# Designing a minibinder against ribosomal protein eL31

The target is eL31, a protein of the large ribosomal subunit, from Boreoeutheria: MAPAKKGGEKKKGRSAINEVVTREYTINIHKCIHGVGFQKRAPRALKEIRKFAMKEMGTPDVRMDTRLNKAVWAKGIRNVPYRIRVRLSRKHNEDEDSPNKLYMLVTYVPVTTFKNLQTVNVDEN

The starting design is a 64-residue minibinder: QKLEEFIAALREFRDFLRLYRAFLEDIENGGEDDDEENEEAMELYMERFEILVRELIELFRELQ

Modelled complex:
């Protein structure tokens, strides 16, 4: 058993303060655009996605990937998606102009169904 | 095909401009939303505009 003790059962070296983390979420857009005029639905959806990211990950510098922007706007002339799967990634900010050393990148996750989708951690970095 | 992607991007830009015009008309006619909401929406329209223009330029360069 001596040589088998170097790995441990699970990733133990996890830092409770891991500054780089990635998680996938499903956001309910329909609730936030109910009753909103068609010309304002996509802006409202993007605003809610940004608010969600700030709330869940605590990083005020939220940047939305162009594919996410396209997903919201491309169908969103009159057909903003009712639900959207996103990946929130906290990354190191290399721009010294920002007071924050971390930023949040929100990316689009294309899915065919939202059934049984739950919040998951994704170890990219 | 690259040309088909560029034409699709042009159509998307046209549709965006139509939507933007409707948004401006809604503001001009005293829509129900307050000024703060309209300003935030305007910022997001400008963000989308910049993305669309950048994509059009990139697709046009790929046609060469």
């Amino acid at each position: 058993m001596a040589p088998a003790k170097k790995g441990g059962e699970k990733k133990k070296g996890r830092s409770a303060i891991n500054e780089v983390v990635t998680r996938e979420y499903t956001i309910n857009i329909h609730k936030c655009i109910h009753g909103v005029g068609f010309q304002k639905r996509a802006p409202r959806a993007l605003k809610e996605i940004r608010k969600f990211a700030m709330k869940e990950m605590g990083t005020p510098d939220v940047r939305m990937d162009t594919r996410l922007n396209k997903a919201v706007w491309a169908k969103g002339i009159r057909n903003v998606p009712y639900r959207i799967r996103v990946r929130l990634s906290r990354k190191h900010n290399e721009d010294e102009d920002s007071p924050n050393k971390l930023y949040m990148l929100v990316t689009y996750v294309p899915v065919t169904t939202f059934k049984n989708l739950q919040t998951v951690n994704v170890d990219e970095n | 095909q690259k040309l088909e992607e560029f034409i699709a991007a042009l159509r998307e830009f046209r549709d965006f401009l139509r939507l933007y015009r409707a948004f401006l008309e809604d503001i001009e006619n005293g829509g129900e939303d307050d000024d703060e909401e309209n300003e935030e929406a305007m910022e997001l329209y400008m963000e989308r505009f910049e993305i669309l223009v950048r994509e059009l330029i990139e697709l046009f360069r790929e046609l060469q």

The site on the target combines a nonpolar patch, including P43, L46, W73 and I77, with the positively charged K40, R44, K47 and K70. The polar side chains of Q39 and N69 also belong to this surface. The binder meets it with two helices and the acidic loop between them.

All structures and binding effects described here are computed, so however plausible they look, none is a measurement. Each variant is made from the best design so far, called the reference, and compared with it.

## 1. L19Q and A41S

What happens when the binder takes two polar substitutions, L19Q in helix 1 and A41S in helix 2?

Result: Computed binding goes down, and the starting design remains the reference. Binder L19 lies against target F38, Q39 and W73, while binder A41 rests on target P43. The variant cannot be placed on the target with confidence, so its contacts are unknown. Losing nonpolar surface may be the cause, but neither substitution can be singled out.

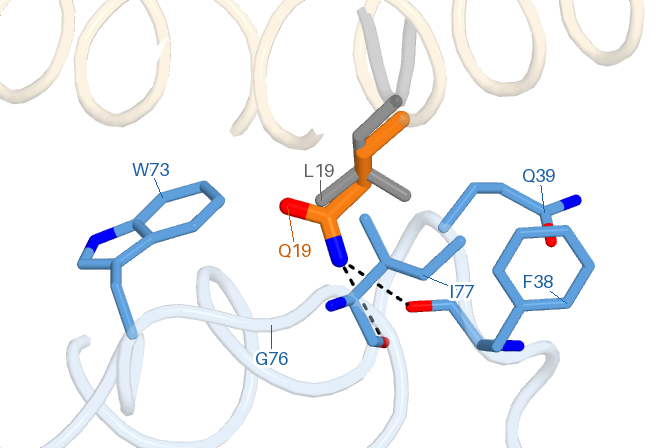
Binder L19Q, with the old side chain in gray, the new one in orange, and target F38, Q39, W73, G76 and I77 in blue. Each close-up shows one of several predicted models, with close polar atoms joined by dashes; the text follows the consensus of the predictions, so the two can differ.

## 2. E12Y and N38E

How does the binder fare with E12Y in helix 1 and N38E in helix 2?

Result: The pair is predicted to be damaging and is dropped. In the reference, binder E12 only grazes target A74, and binder N38 hydrogen-bonds to target K40. Disturbing that bond could matter, though the variant has no reliable bound model to confirm it.

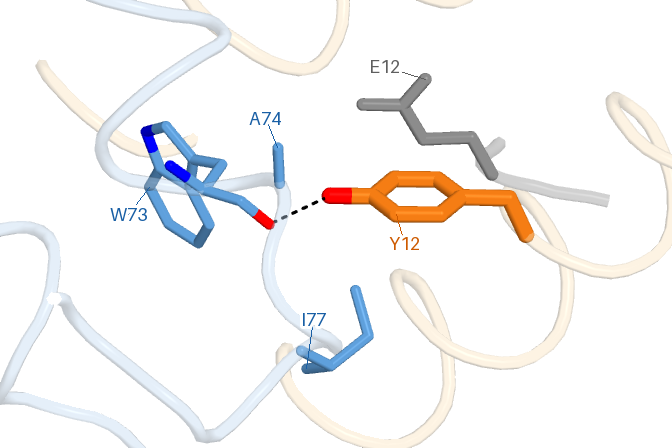
Binder E12Y with target W73, A74 and I77.

## 3. L19Y and E32D

What comes of L19Y in the binder's first helix, together with E32D in its loop?

Result: Predicted affinity is higher, and both substitutions enter the reference. Binder Y19 lies against target G76 and I77, leaving the leucine's former partners, F38, Q39 and W73. Elsewhere, binder F16 loses target W73, binder A22 loses target F38, and binder D26 gives up its hydrogen bond to target Q39.

Neither acid at binder position 32 makes a lasting contact here. The broad tyrosine ring settling on a target loop is therefore the likelier explanation, although it is not tested alone.

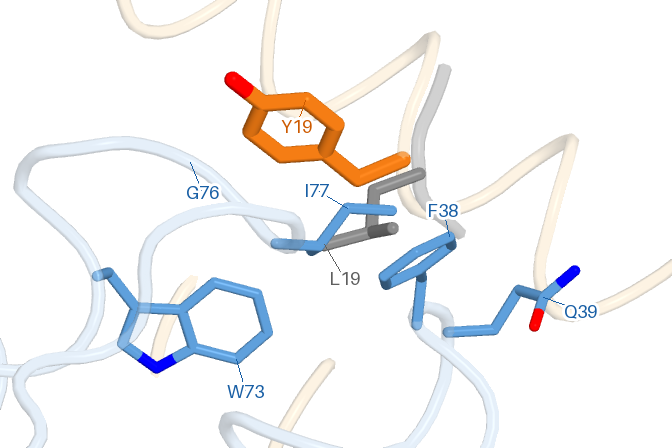
Binder L19Y with target F38, Q39, W73, G76 and I77.

## 4. F16H

What does F16H, in the binder's first helix, do by itself?

Result: Computed binding goes up, and H16 is carried forward. Binder F16 has no persistent partner in the reference, whereas the histidine sits against target W73. Its smaller, more polar ring may fit more comfortably beside the tryptophan.

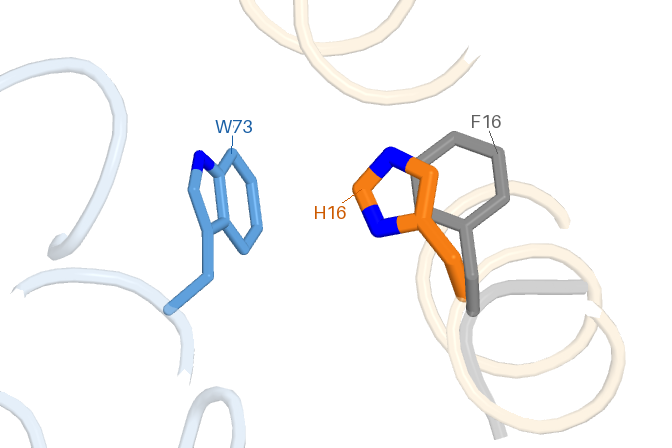
Binder F16H with target W73.

## 5. L44I and I51F

Does reshaping two nonpolar side chains in the binder's second helix, through L44I and I51F, make a difference?

Result: The substitutions are predicted to be tolerated, with no clear gain, so the reference stands. Binder I44 keeps the leucine's contacts with target P43 and L46 and adds K47. Binder F51 touches target T66 and N69, as the isoleucine does. A salt bridge also forms between binder E47 and target R50, yet these additions bring no evident benefit.

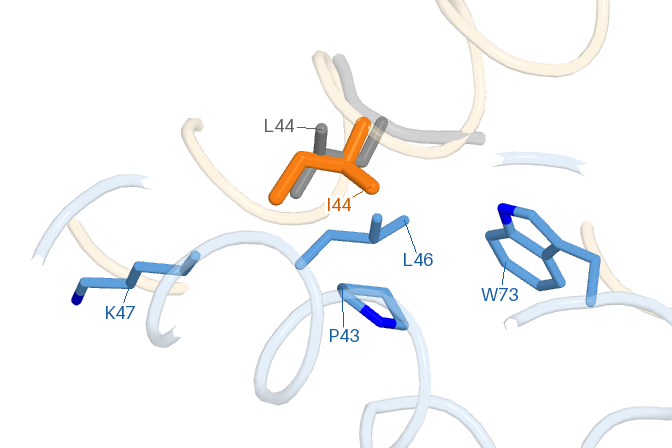
Binder L44I with target P43, L46, K47 and W73.

## 6. E12Q and R48Y

What if the binder sheds two charges, with E12Q in helix 1 and R48Y in helix 2?

Result: Predicted affinity is about the same, and neither substitution is kept. Binder E12 merely brushes target K70, and Q12 has no regular partner. Binder Y48 preserves the arginine's contact with target W73 and also reaches K70, as binder I51 now does. Position 48 appears not to need a positive charge.

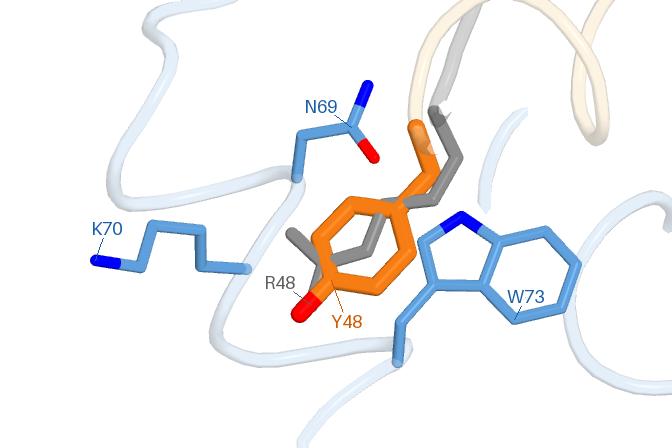
Binder R48Y with target N69, K70 and W73.

## 7. H16W and L44F

How do two larger aromatic residues, from H16W in helix 1 and L44F in helix 2, affect the binder?

Result: Computed binding hardly moves, leaving the reference in place. Binder W16 loses the histidine's contact with target W73, while binder F44 holds on to target P43 and L46 and adds K47. A loss at one position may offset a gain at the other, or both effects may be small.

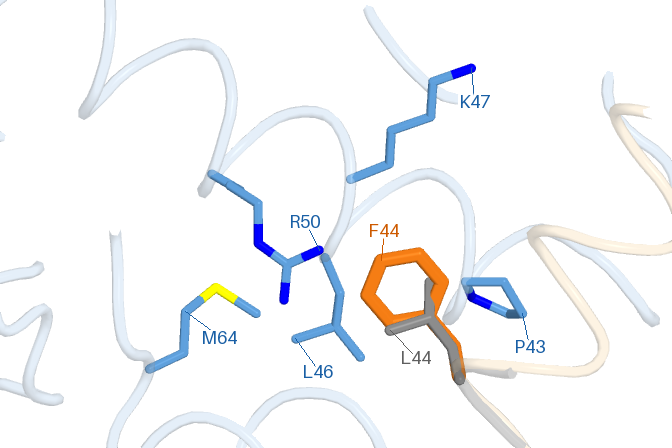
Binder L44F with target P43, L46, K47, R50 and M64.

## 8. A41K and L44M

What is the effect of A41K and L44M, about a turn apart on the binder's second helix?

Result: This variant is expected to be a much weaker binder and is discarded. In the reference, binder A41 and L44 both touch target P43, and the leucine also meets target L46. No dependable bound arrangement emerges for the variant. Since position 44 has accepted other nonpolar residues, suspicion falls on the lysine, which puts a long, positive side chain in place of a methyl group near an already positive surface.

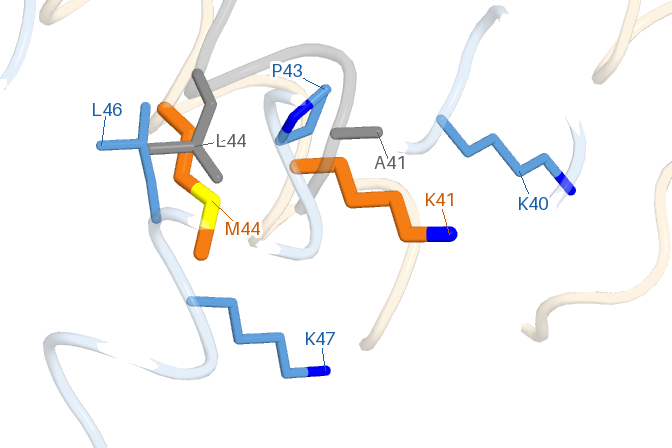
Binder L44M and A41K with target K40, P43, L46 and K47.

## 9. D26F

What follows when D26F replaces an acid with an aromatic ring in the binder's first helix?

Result: Predicted affinity is essentially unchanged, and the reference keeps D26. Either side chain leans on target Q39. Binder E37 also gains packing and a salt bridge with target K40, without a noticeable payoff.

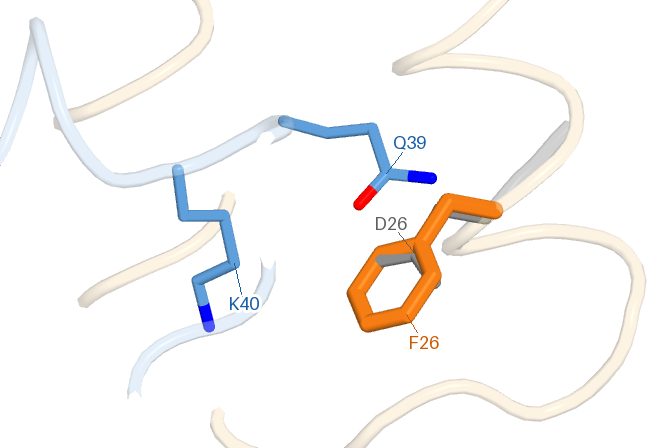
Binder D26F with target Q39 and K40.

## 10. Y45I and R48W

How does the binder respond to Y45I and R48W, both in helix 2?

Result: Computed binding falls sharply, and the pair is rejected. Binder Y45 hydrogen-bonds to the backbone of target Q39 and lies against P43 and W73. Isoleucine, shorter and without a hydroxyl, retains only the W73 contact. Binder W48 spreads beyond the arginine's partner, target W73, to T66, N69 and K70, while binder I51 loses target N69.

Binder Y19 leaves target G76 for Q39 and W73 and takes over the backbone hydrogen bond. That apparently cannot make up for losing Y45, although the bulky W48 may share the blame.

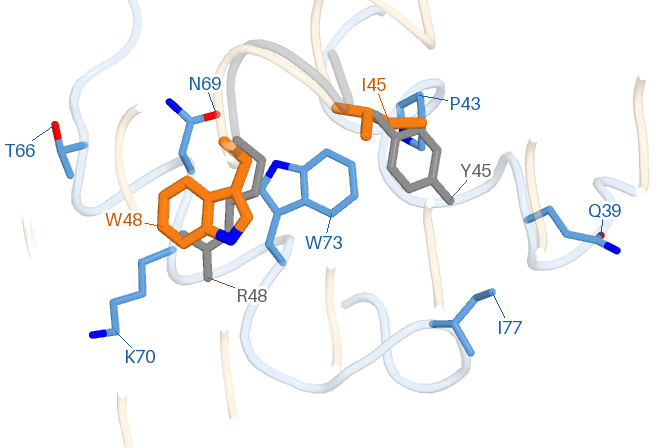
Binder R48W and Y45I with target Q39, P43, T66, N69, K70, W73 and I77.

## 11. E37D and A41Q

What happens in the binder's second helix when E37D shortens one side chain and A41Q lengthens another?

Result: The combination is predicted to be severely damaging, so the reference is retained. Binder D37 keeps the glutamate's salt bridge to target R44 and adds one to K47. Binder Q41 touches target K40 as well as the alanine's partner, P43. These contacts do not explain the drop, but together with variant 8 the outcome suggests that position 41 has little room for a long side chain.

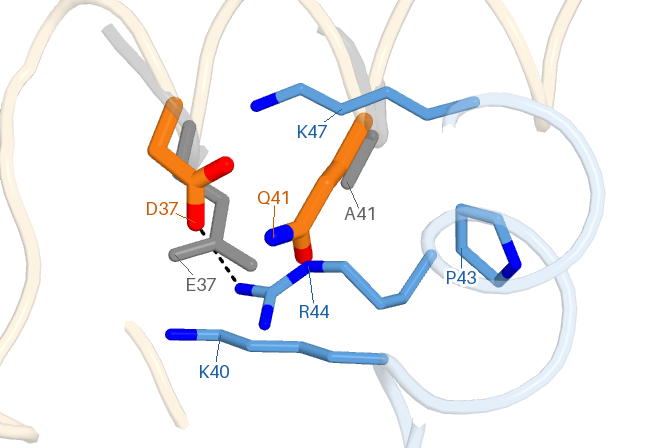
Binder A41Q and E37D with target K40, P43, R44 and K47.

## 12. D26F and R48H

What does the binder's helix 1 substitution D26F do when paired with R48H in helix 2?

Result: The variant is expected to be a stronger binder and becomes the reference. Binder H48 keeps the arginine's contact with target W73, adds K70 and hydrogen-bonds to N69. Binder F26 touches target K40 as well as Q39. Salt bridges also form from binder E12 to target K70 and from binder E37 to target K40.

Because D26F alone makes little difference, R48H probably drives the gain, by itself or in concert with F26. Histidine offers a compact ring and hydrogen bonding, usually without a positive charge to repel nearby lysines.

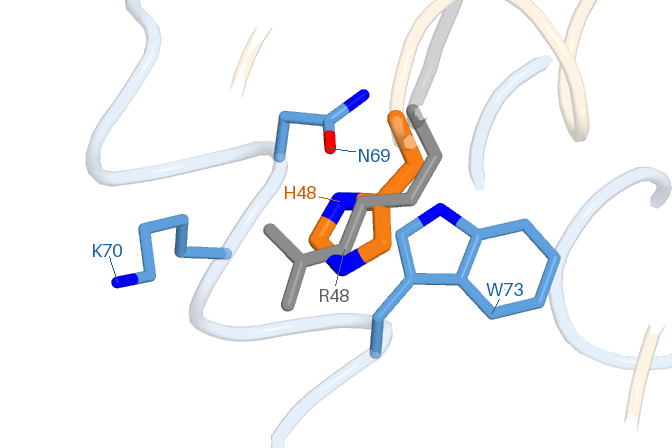
Binder R48H with target N69, K70 and W73.

## 13. A22E and Y45T

Where do A22E in helix 1 and Y45T in helix 2 leave the binder?

Result: Predicted affinity is far lower, and both substitutions are dropped. Binder position 22 stays peripheral, skimming target Q39 and I77 as alanine, and I77 and R78 as glutamate. Binder T45 loses target P43 and the hydrogen bond to the Q39 backbone, and scarcely reaches W73. Binder Y19 again shifts from target G76 to Q39 and W73. The resemblance to variant 10 points to the loss of Y45 as the likely cause.

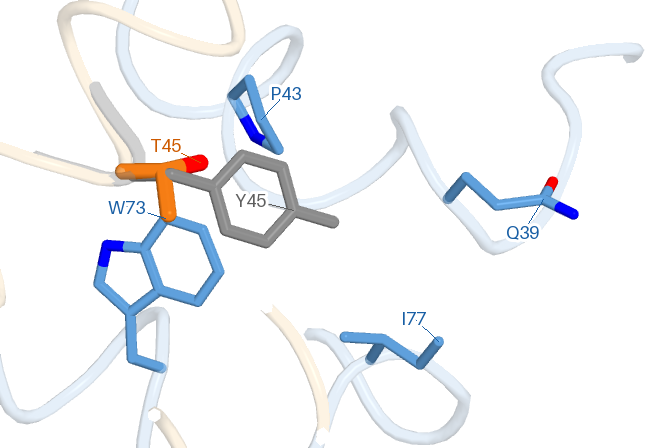
Binder Y45T with target Q39, P43, W73 and I77.

## 14. Q1G and E37D

How does Q1G, at the binder's N-terminus, combine with E37D in helix 2?

Result: The pair is predicted to be advantageous, and both join the reference. Binder position 1 makes no sustained contact before or after. Binder D37 maintains the salt bridges to target K40 and R44 and adds K47, so the shorter acid may sit better within this positive cluster. A contribution from Q1G cannot be excluded, but the outcome strengthens the case against A41Q in variant 11.

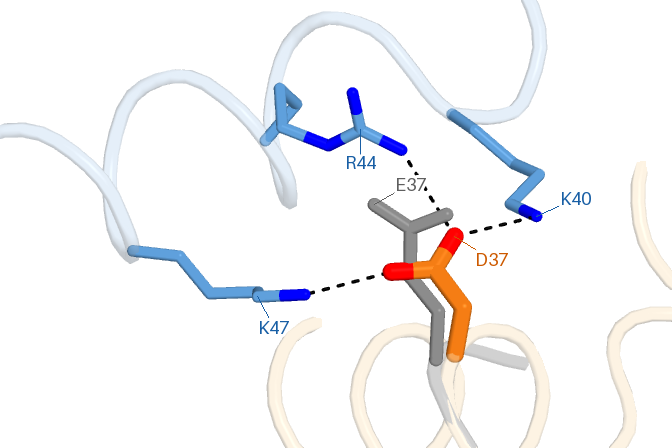
Binder E37D with target K40, R44 and K47.

## 15. A41S and H48F

What do A41S and H48F bring to the binder's second helix?

Result: Computed binding stays roughly level, and the reference is unchanged. Binder S41 rests on target P43 as alanine does, which fits a preference for small residues and makes L19Q the likelier problem in variant 1. Binder F48 touches target N69, K70 and W73 without the histidine's hydrogen bond, so that bond appears dispensable. Binder I51 and E55 lose their packing against target K70 at no clear net cost.

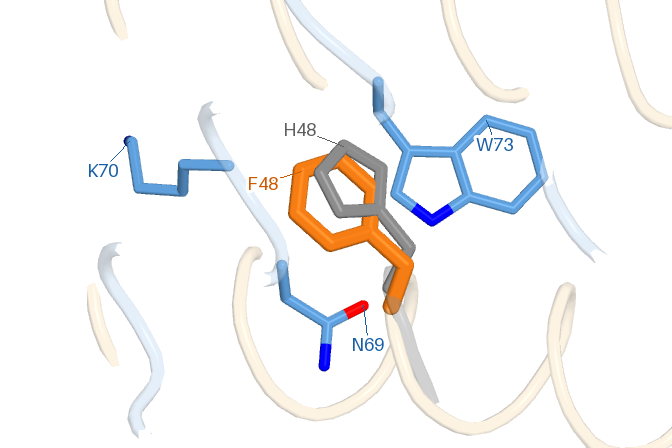
Binder H48F with target N69, K70 and W73.

## 16. F26H and E40D

How does the binder behave with F26H in helix 1 and E40D in helix 2?

Result: The pair is predicted to be tolerated but does not displace the reference. Binder H26 keeps the phenylalanine's contact with target Q39 but loses K40, and binder D37 also stops packing against that lysine. Binder D40 preserves the salt bridge to target K47 and now lies against it too. These modest changes may cancel out.

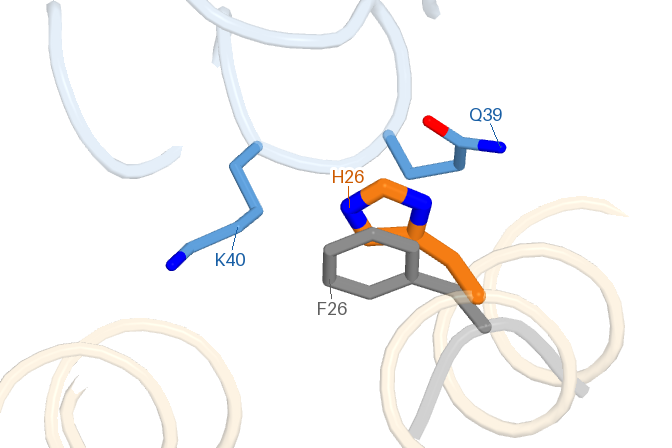
Binder F26H with target Q39 and K40.

## The final design

The best design overall is variant 14: GKLEEFIAALREFRDHLRYYRAFLEFIENGGDDDDEDNEEAMELYMEHFEILVRELIELFRELQ

It carries Q1G, F16H, L19Y, D26F, E32D, E37D and R48H. Its predicted binding is far better than that of the starting design, and its interface is modelled with confidence.

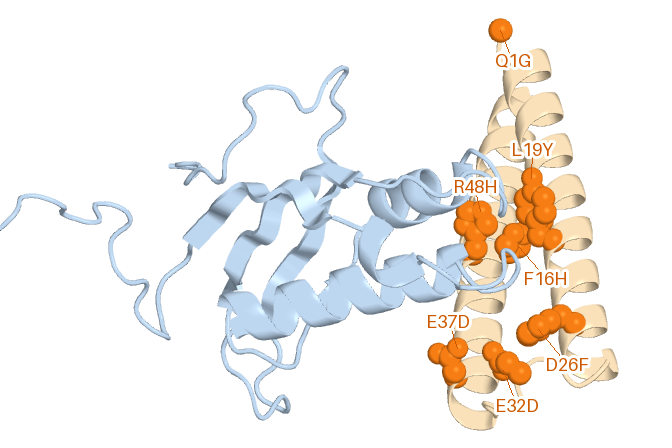
The whole final complex, with the target in pale blue, the binder in pale orange and the side chains that differ from the start as orange spheres.

## What eL31 wants from a binder

At the centre of the interface, the predictions favor tyrosine at binder position 45, where it spans target P43 and W73 and hydrogen-bonds to the Q39 backbone. They also favor a small residue at binder position 41, alanine or serine, against target P43. Binder positions 44 and 51 appear more forgiving and accept other nonpolar shapes.

Rings do well around this centre. The models favor binder H16 and H48 against target W73, and binder Y19 against target G76 and I77. Phenylalanine is also tolerated at binder position 48, while position 26 shows no strong preference.

The target's positive side chains are matched by acids. In the final model, binder D37 pairs with target K40, R44 and K47, binder D32 with target K40, binder E40 with target K47, and binder E12 and E55 with target K70. Binder F23 and N38 add packing and a hydrogen bond, respectively, at target K40.

The predictions argue most strongly against long side chains at binder position 41 and against trading Y45 for a shorter residue, although both lessons come from paired substitutions. Extra contacts alone are a poor guide, since several variants gain them with no rise in computed binding.